Side-chain swaps in a minibinder against a DUF1937 domain-containing protein

An alanine near the end of a helix marked the center of the site on the target, a DUF1937 domain-containing protein from Desulfovibrionaceae. Nonpolar residues and a glycine-containing loop lay beside it, with charged side chains around the rim.

Target sequence, possibly a single domain of the protein: MSNGIVLVYLAAPYTHESERVRQARFLAVTEQAARGWEQGYGVYSPLTLTHEAAVRFGLPKDWAFWAAMCRATLERHHELWVLCLPGWRESVGVQAEIAIARALGLPVRYIEPESAMRCATCPYAIECYDPIARPCGWIGCPYSEGGQAK

Starting 92-residue minibinder: DYYYSYYESDYVISQRIENIKEYLEFLDEMEEAIRNNGSAEAAYIFRELFPFFYPSDDDYYSDERVENMLEFIEDIKEYAEERLEKLERILQ

In silico complex, binder last:
Amino acid sequence: MSNGIVLVYLAAPYTHESERVRQARFLAVTEQAARGWEQGYGVYSPLTLTHEAAVRFGLPKDWAFWAAMCRATLERHHELWVLCLPGWRESVGVQAEIAIARALGLPVRYIEPESAMRCATCPYAIECYDPIARPCGWIGCPYSEGGQAK
Amino acid sequence: DYYYSYYESDYVISQRIENIKEYLEFLDEMEEAIRNNGSAEAAYIFRELFPFFYPSDDDYYSDERVENMLEFIEDIKEYAEERLEKLERILQ
């Protein structure tokens, strides 16, 4: 039993064709979870727990496979935190987790990543000329100020 | 239930109930808006009412997309109603 510790489910986008983007997303989520632990939250991140298993054993990436686990897990947490890495709006898993948390009546907090983390986890990072710049120097970048992600 | 005992003050449970009722009202409004519009408008309405949920651009204007949106809404409404009933029992 926690002694008044707030249990937080930390959601973030994971699925992407590029392994480097997936690894960067995993590291970003891990850092955010650590920050939460330092602040005294009990942070659960499905990505940090399932990343190695999904990679090593070829687990399904589709929502139907993960939905029951997400519902059961969120039912045991007090808040949902969404790390808003680029592509999070297009993530079916993140959207479903938000909907489940709201159906449970849980508070939902949206966390904006730091600029370097945003660029490192960007779906277009492979094609980006300068992924560390803020905003990105690529003129056609979907994540520039006023840009639209695909 | 054990899952709620840690934060089972009447205040916290009442807040969750209120949040669920607001969400159900939102889902009803979204469902109505989607049913009353064509596929393109329905997708736009879905994005405006669910600001953090963006459908794939490839499926933006399909009738299958509208059906998928409505199915998603119905599934999550049933889940929310089940949870609402459980929380209301706990308060009694």

All structures were modeled, and every binding outcome was a prediction drawn from those models rather than a measurement.

At the start, that alanine, target A103, was surrounded by I20 and Y23 from the binder's helix 2 and by I76, Y79 and A80 from its helix 4. Binder N19 hydrogen-bonded to the backbone of target G105, and binder R83 formed a salt bridge with target E75. Farther out, the binder's loop residues F52, F53 and Y54 rested against target W88, R89, Q95 and Y110, while its Y7 lay against target V6 and H78. Each trial was built on and compared with the best design so far, called the incumbent.

Trial 1. Swapping Y to H at position 6, in the binder's helix 1, left the ranking about the same. The tyrosine had only brushed target S2 and H78, and the smaller histidine made no lasting contact. That marginal touch apparently contributed little, and the starting design remained the incumbent.

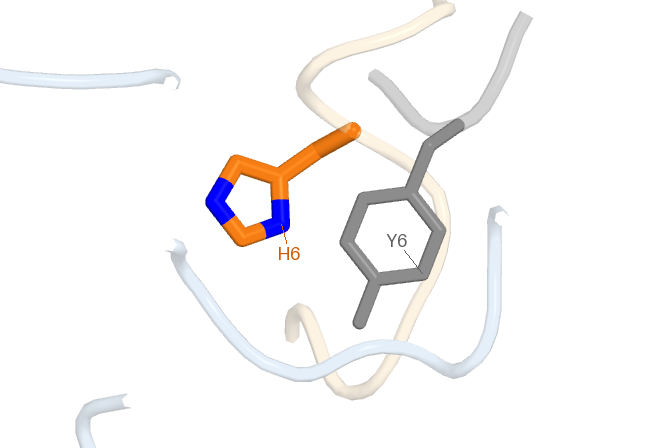
Y to H at position 6, with the old side chain gray and the new one orange; target residues, blue in close-ups, were too distant to draw. The close-ups each come from a single predicted structure, whose polar contacts are dashed; some don't hold up in repeat predictions, and the text doesn't count them.

Trial 2. With Y to L at position 3, the design ranked neither higher nor lower. Neither the aromatic ring nor the branched leucine engaged the target steadily from this part of helix 1. The binder shifted and its P51 came to rest on target R89, without evident benefit, and the swap was dropped.

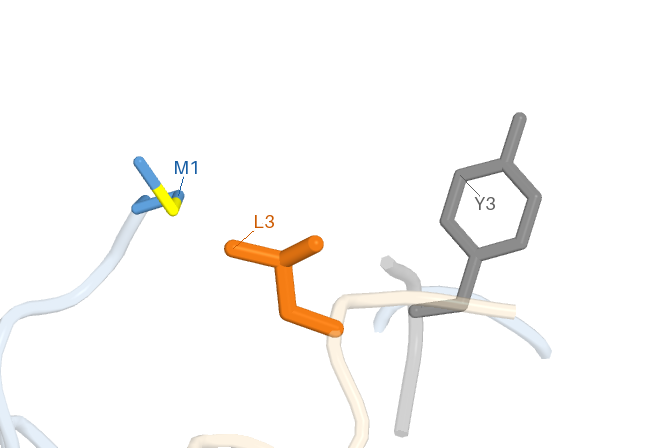
Y to L at position 3, shown with target M1.

Trial 3. The swap of F to Q at position 53 was predicted to strengthen binding. In this binder loop, the phenylalanine had leaned on target Q95, whereas the glutamine had no steady partner, so the residue's own contacts did not explain the gain. The binder also changed its seating, and a polar side chain that is comfortable in water may have freed it to settle differently. This design became the incumbent.

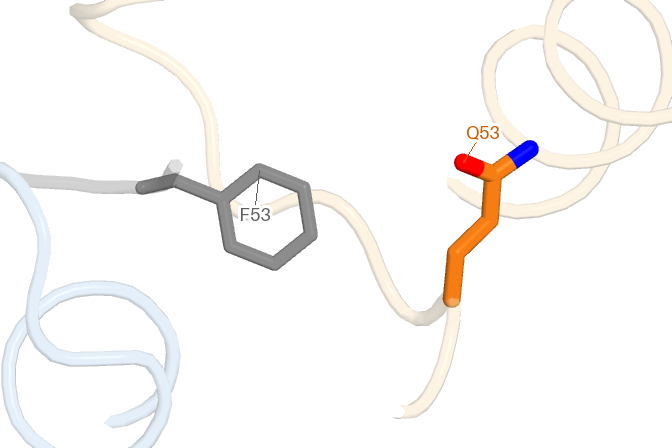
F to Q at position 53, with no target residue near enough to draw.

Trial 4. Changing Y to F at position 61 had no clear effect on predicted affinity. The swap removed a hydroxyl from a loop residue that lacked regular contact with the target in either form. Although the pose moved and binder F52 met target R89, the incumbent stood.

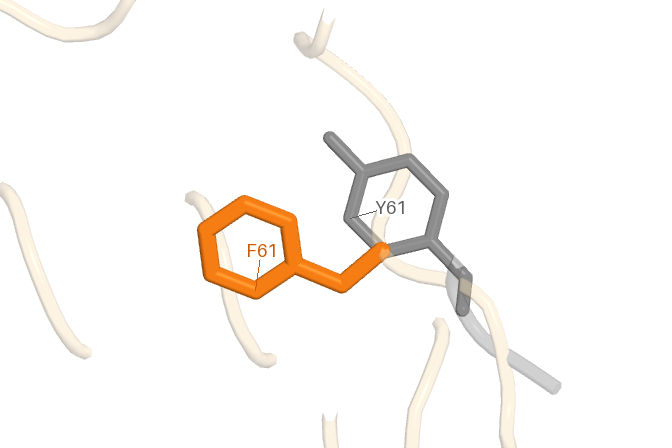
Y to F at position 61, with no target residue in drawing range.

Trial 5. Together, N to T at position 19 and E to W at position 48 ranked far worse. Binder N19, on helix 2, had lain against target G105 and hydrogen-bonded to its backbone, while binder E48, on helix 3, had no stable contact. The variant could not be placed reliably on the target. Threonine, shorter and branched near the backbone, may have failed to reproduce the asparagine's bond, but the bulky tryptophan could also have been responsible. Both swaps were discarded.

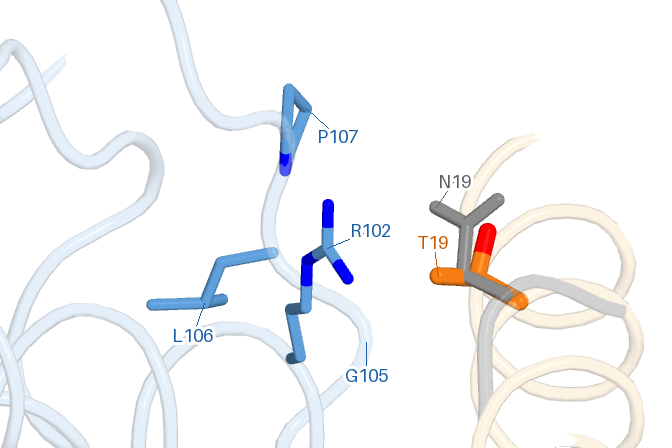
N to T at position 19, beside target R102, G105, L106 and P107.

Trial 6. The combination of F to A at position 52 and D to N at position 75 was computed to be unfavorable. In the incumbent, binder F52 no longer had a steady contact, and its alanine replacement met target V92. On helix 4, binder D75 had grazed target R71, a touch that the neutral asparagine lost. Nearby, binder F72 and I76 both came away from target A99, and I76 also left target I100. This thinning of nonpolar packing plausibly accounted for the decline, though it could not be assigned to either swap. Neither was kept.

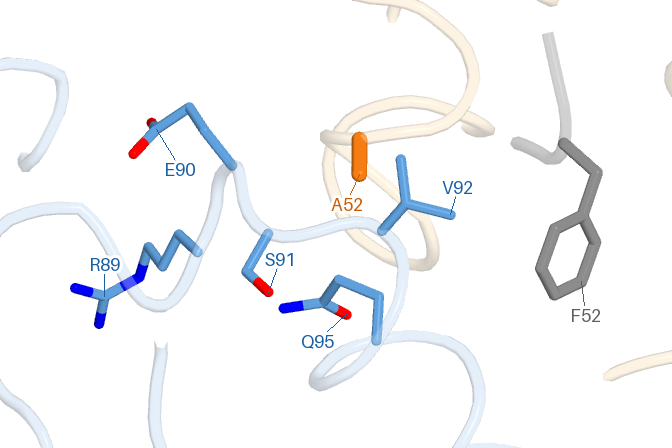
F to A at position 52, with target R89, E90, S91, V92 and Q95.

Trial 7. Swapping Y to H at position 23 along with P to M at position 51 was expected to reduce affinity sharply. Binder Y23 had covered target R102 and A103, and binder P51 had lightly touched target Q95. No dependable bound arrangement emerged for the variant. Histidine offers a smaller, more polar ring, and removing a proline tends to loosen a loop, so either change might have done the damage. The incumbent was retained.

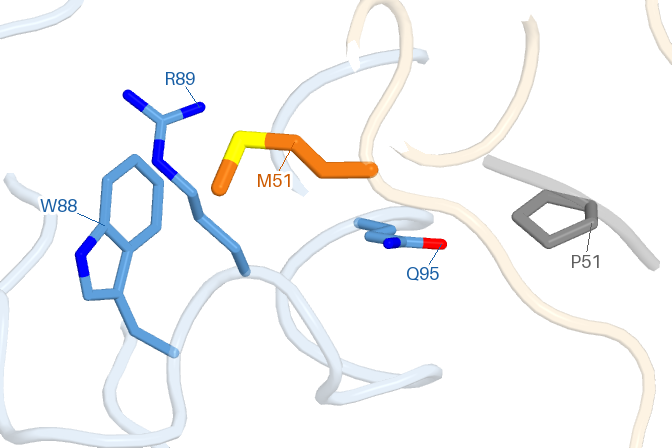
P to M at position 51, with target W88, R89 and Q95.

Trial 8. A swap of F to Y at position 50 ranked about level with the incumbent. The loop phenylalanine had skimmed target Q95, and in a shifted pose the tyrosine skimmed both Q95 and A99. The added hydroxyl found no hydrogen-bond partner on the target, and the swap was not carried forward.

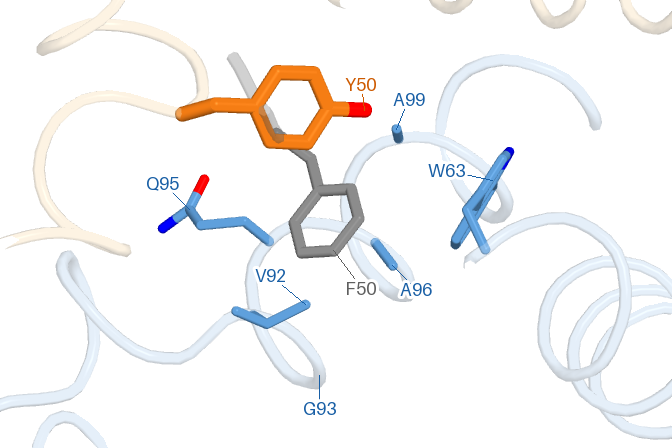
F to Y at position 50, among target W63, V92, G93, Q95, A96 and A99.

Trial 9. The swap of A to M at position 80 was predicted to weaken binding greatly. This helix 4 alanine had sat directly against target A103, and with methionine the model gave no trustworthy placement of the binder. Facing alanines let helices approach closely, so the likeliest reading was that the long side chain had no room. Because it was made alone, this swap tied the loss to position 80, where alanine was kept.

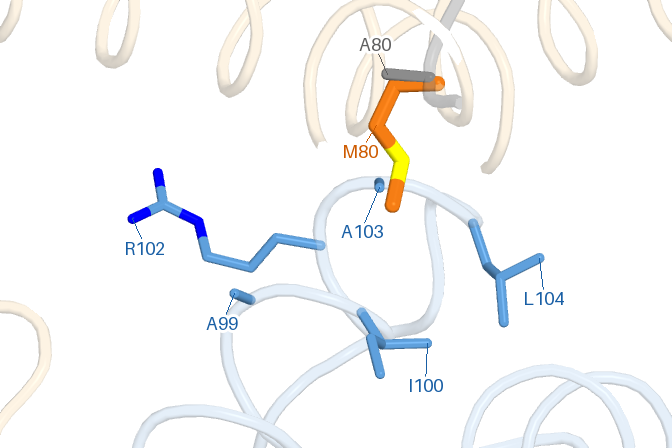
A to M at position 80, with target A99, I100, R102, A103 and L104.

Trial 10. The design carrying N to Y at position 37 and R to N at position 83 ranked higher. Loop position 37 had no steady target contact before or after. On helix 4, binder R83 had rested on target L104, its original salt bridge already absent in the incumbent, and the shorter asparagine instead hydrogen-bonded to the backbone of target A103. The pose shifted, and binder R16 gained a hydrogen bond to the backbone of target L104. Carbonyls at the end of a helix often lack partners, which may explain why donors suited this spot, although the effects of the two swaps were not separated. Both passed into the new incumbent, alongside Q53.

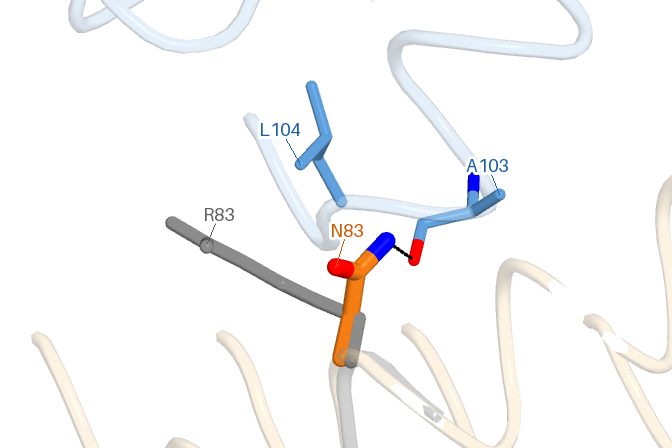
R to N at position 83, next to target A103 and L104.

Trial 11. Pairing Y to K at position 54 with I to M at position 76 was computed to be roughly neutral. The loop lysine just reached target E90, where the tyrosine had held no regular contact. On helix 4, methionine preserved the isoleucine's packing against target A99 and I100 but not A103. Position 76 thus seemed to tolerate another nonpolar side chain of similar size, but neither swap was adopted.

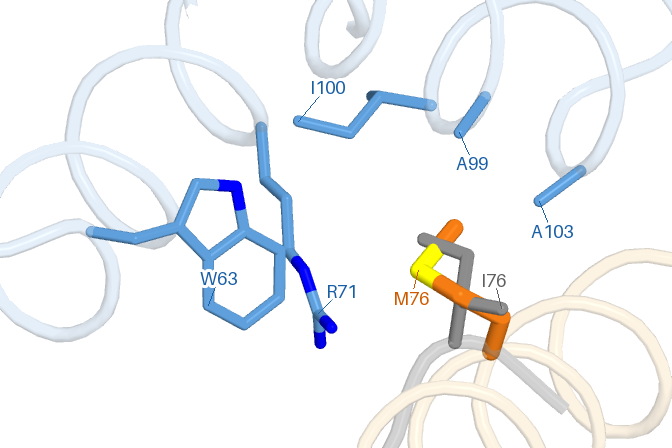
I to M at position 76, with target W63, R71, A99, I100 and A103.

Trial 12. Changing Y to F at position 23 left predicted binding essentially unchanged. The ring still lay on target R102 and A103 and now also reached A99, while the pose shifted and the incumbent's salt bridge between binder D75 and target R71 was lost. The tyrosine hydroxyl appeared dispensable, but removing it did not displace the incumbent.

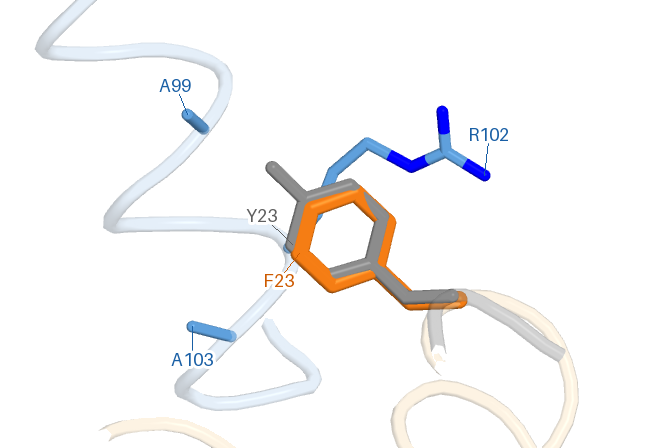
Y to F at position 23, against target A99, R102 and A103.

Trial 13. The swap of F to Y at position 50, repeated on the newer incumbent, again ranked about the same. Here the phenylalanine had packed against target A99, and the more polar tyrosine kept no steady contact. That loop contact seemed to carry little weight, and F50 stayed.

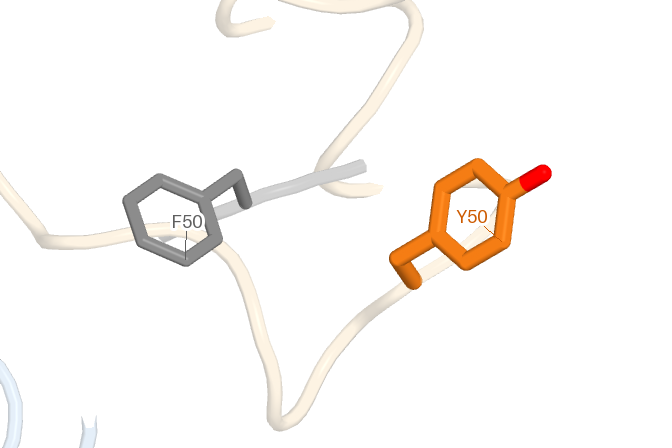
F to Y at position 50, with no target residue close enough to show.

Trial 14. Swapping Y to E at position 11 was expected neither to enhance nor to reduce affinity. This helix 2 position did not engage the target with either residue, which probably explained its tolerance of a new negative charge. The binder moved and its Y79 picked up contact with target I100, but the swap was set aside.

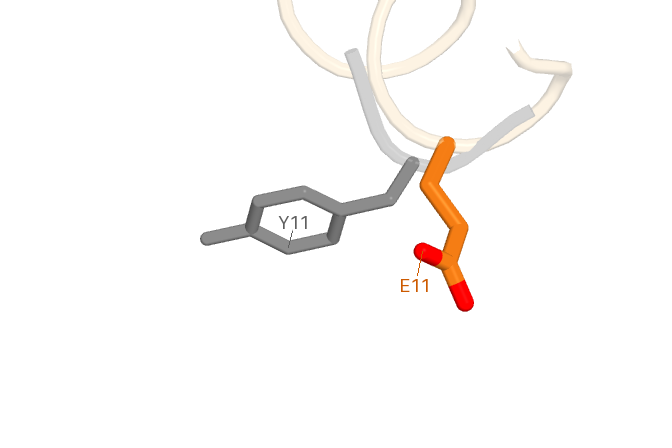
Y to E at position 11, with the target too far away to draw.

Trial 15. On its own, Y to K at position 54 made no appreciable difference to the ranking. Unlike the tyrosine, the lysine lay against target E90, but no salt bridge formed despite the opposite charges. A flexible side chain at the edge of an interface may gain little from such a meeting, and the incumbent held.

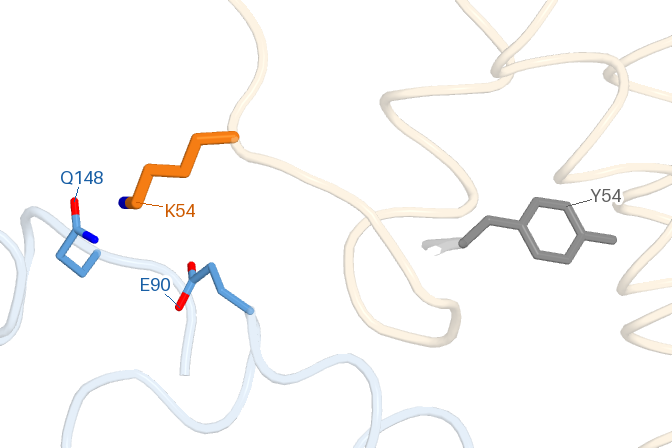
Y to K at position 54, with target E90 and Q148.

Trial 16. The joint swap of I to D at position 45 and E to I at position 48 ranked on a par with the incumbent. Neither original residue on helix 3 had a stable target contact, and afterward only binder I48 made a glancing one, with target Q95. Exchanging charged and nonpolar character here seemed to matter little, and neither swap was retained.

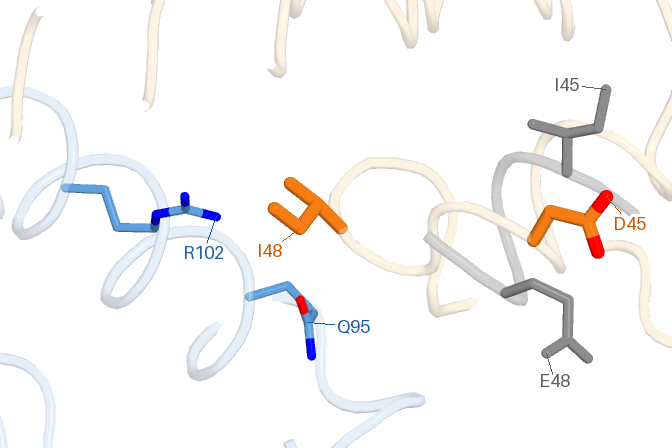
I to D at position 45 and E to I at position 48, with target Q95 and R102.

Trial 17. Changing P to V at position 51 was computed to be neither favorable nor unfavorable. The proline had rested on target Q95, and the valine hydrogen-bonded to that residue through its own backbone, while binder Q53 gained contact with target E90. Greater loop flexibility may have offset these additions. The proline was kept.

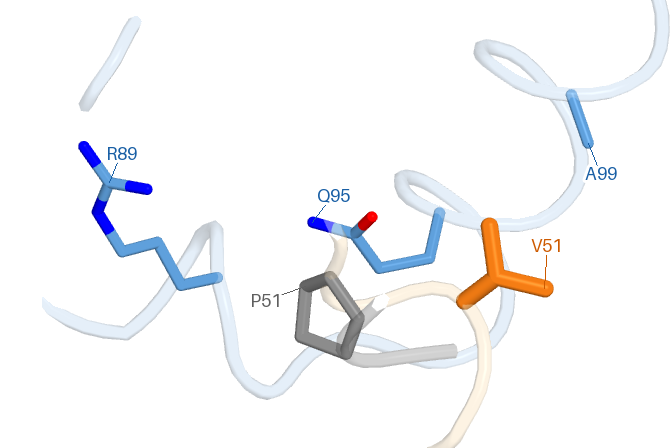
P to V at position 51, near target R89, Q95 and A99.

Trial 18. Combining Y to E at position 11 with Y to F at position 23 left the ranking about where it was. Binder position 11 still had no steady partner, and F23 again added target A99 to the ring's contacts with R102 and A103. Swaps that had been neutral separately were also neutral together, and the incumbent remained.

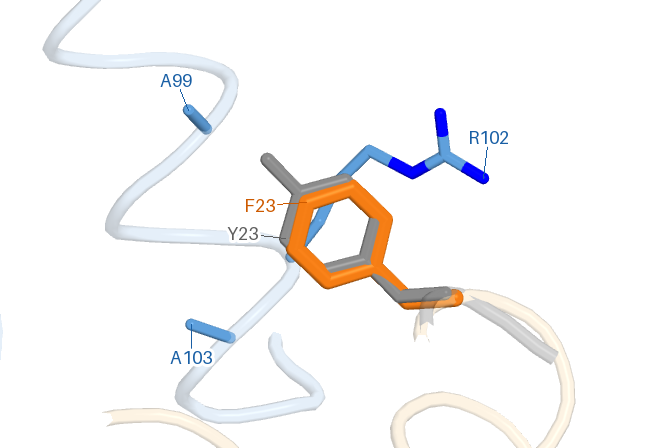
Y to F at position 23, shown with target A99, R102 and A103.

The best design overall came from trial 10 and ranked better than the start. It carried N to Y at position 37, F to Q at position 53 and R to N at position 83, and its interface was modeled with confidence.

Final sequence: DYYYSYYESDYVISQRIENIKEYLEFLDEMEEAIRNYGSAEAAYIFRELFPFQYPSDDDYYSDERVENMLEFIEDIKEYAEENLEKLERILQ

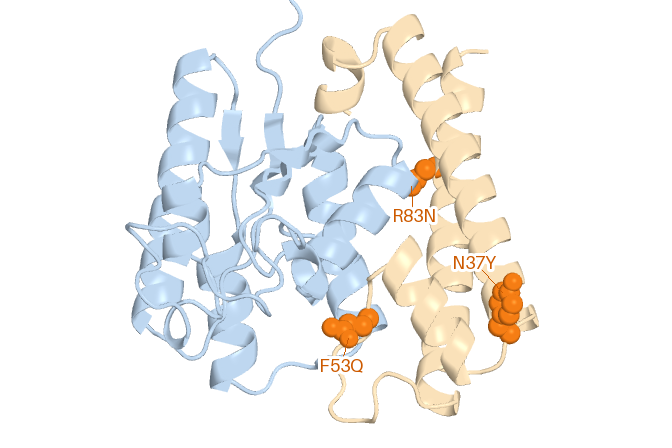
The whole final complex, with the target pale blue, the binder pale orange and the side chains that differed from the start as orange spheres.

Taken together, the predictions favored a binder whose helices 2 and 4 fitted closely over target A99, I100, A103 and L104. The clearest preference was for a small side chain at binder position 80, opposite target A103. Around it, the better-ranked designs had an aromatic ring at position 23, either Y or F, and a medium-sized nonpolar residue at position 76, either I or M. Binder I20, F72 and Y79 completed this packing, and Y7 covered target V6 and H78, although none of these was varied.

At the rim, the predictions favored hydrogen-bond donors directed at the target backbone where its helix ended: binder N83 to target A103, R16 to L104, and N19 to G105. In the final model, binder D75 also paired its charge with target R71 and hydrogen-bonded to target W63, while binder Y79 bonded to target E75. Glutamine was preferred to phenylalanine at binder position 53, whereas extra loop contacts with target R89 or E90 brought no predicted gain. The chief thing to avoid was bulk at position 80. Paired swaps also argued, less certainly, against giving up the asparagine at 19, the six-membered ring at 23 or the negative charge at 75.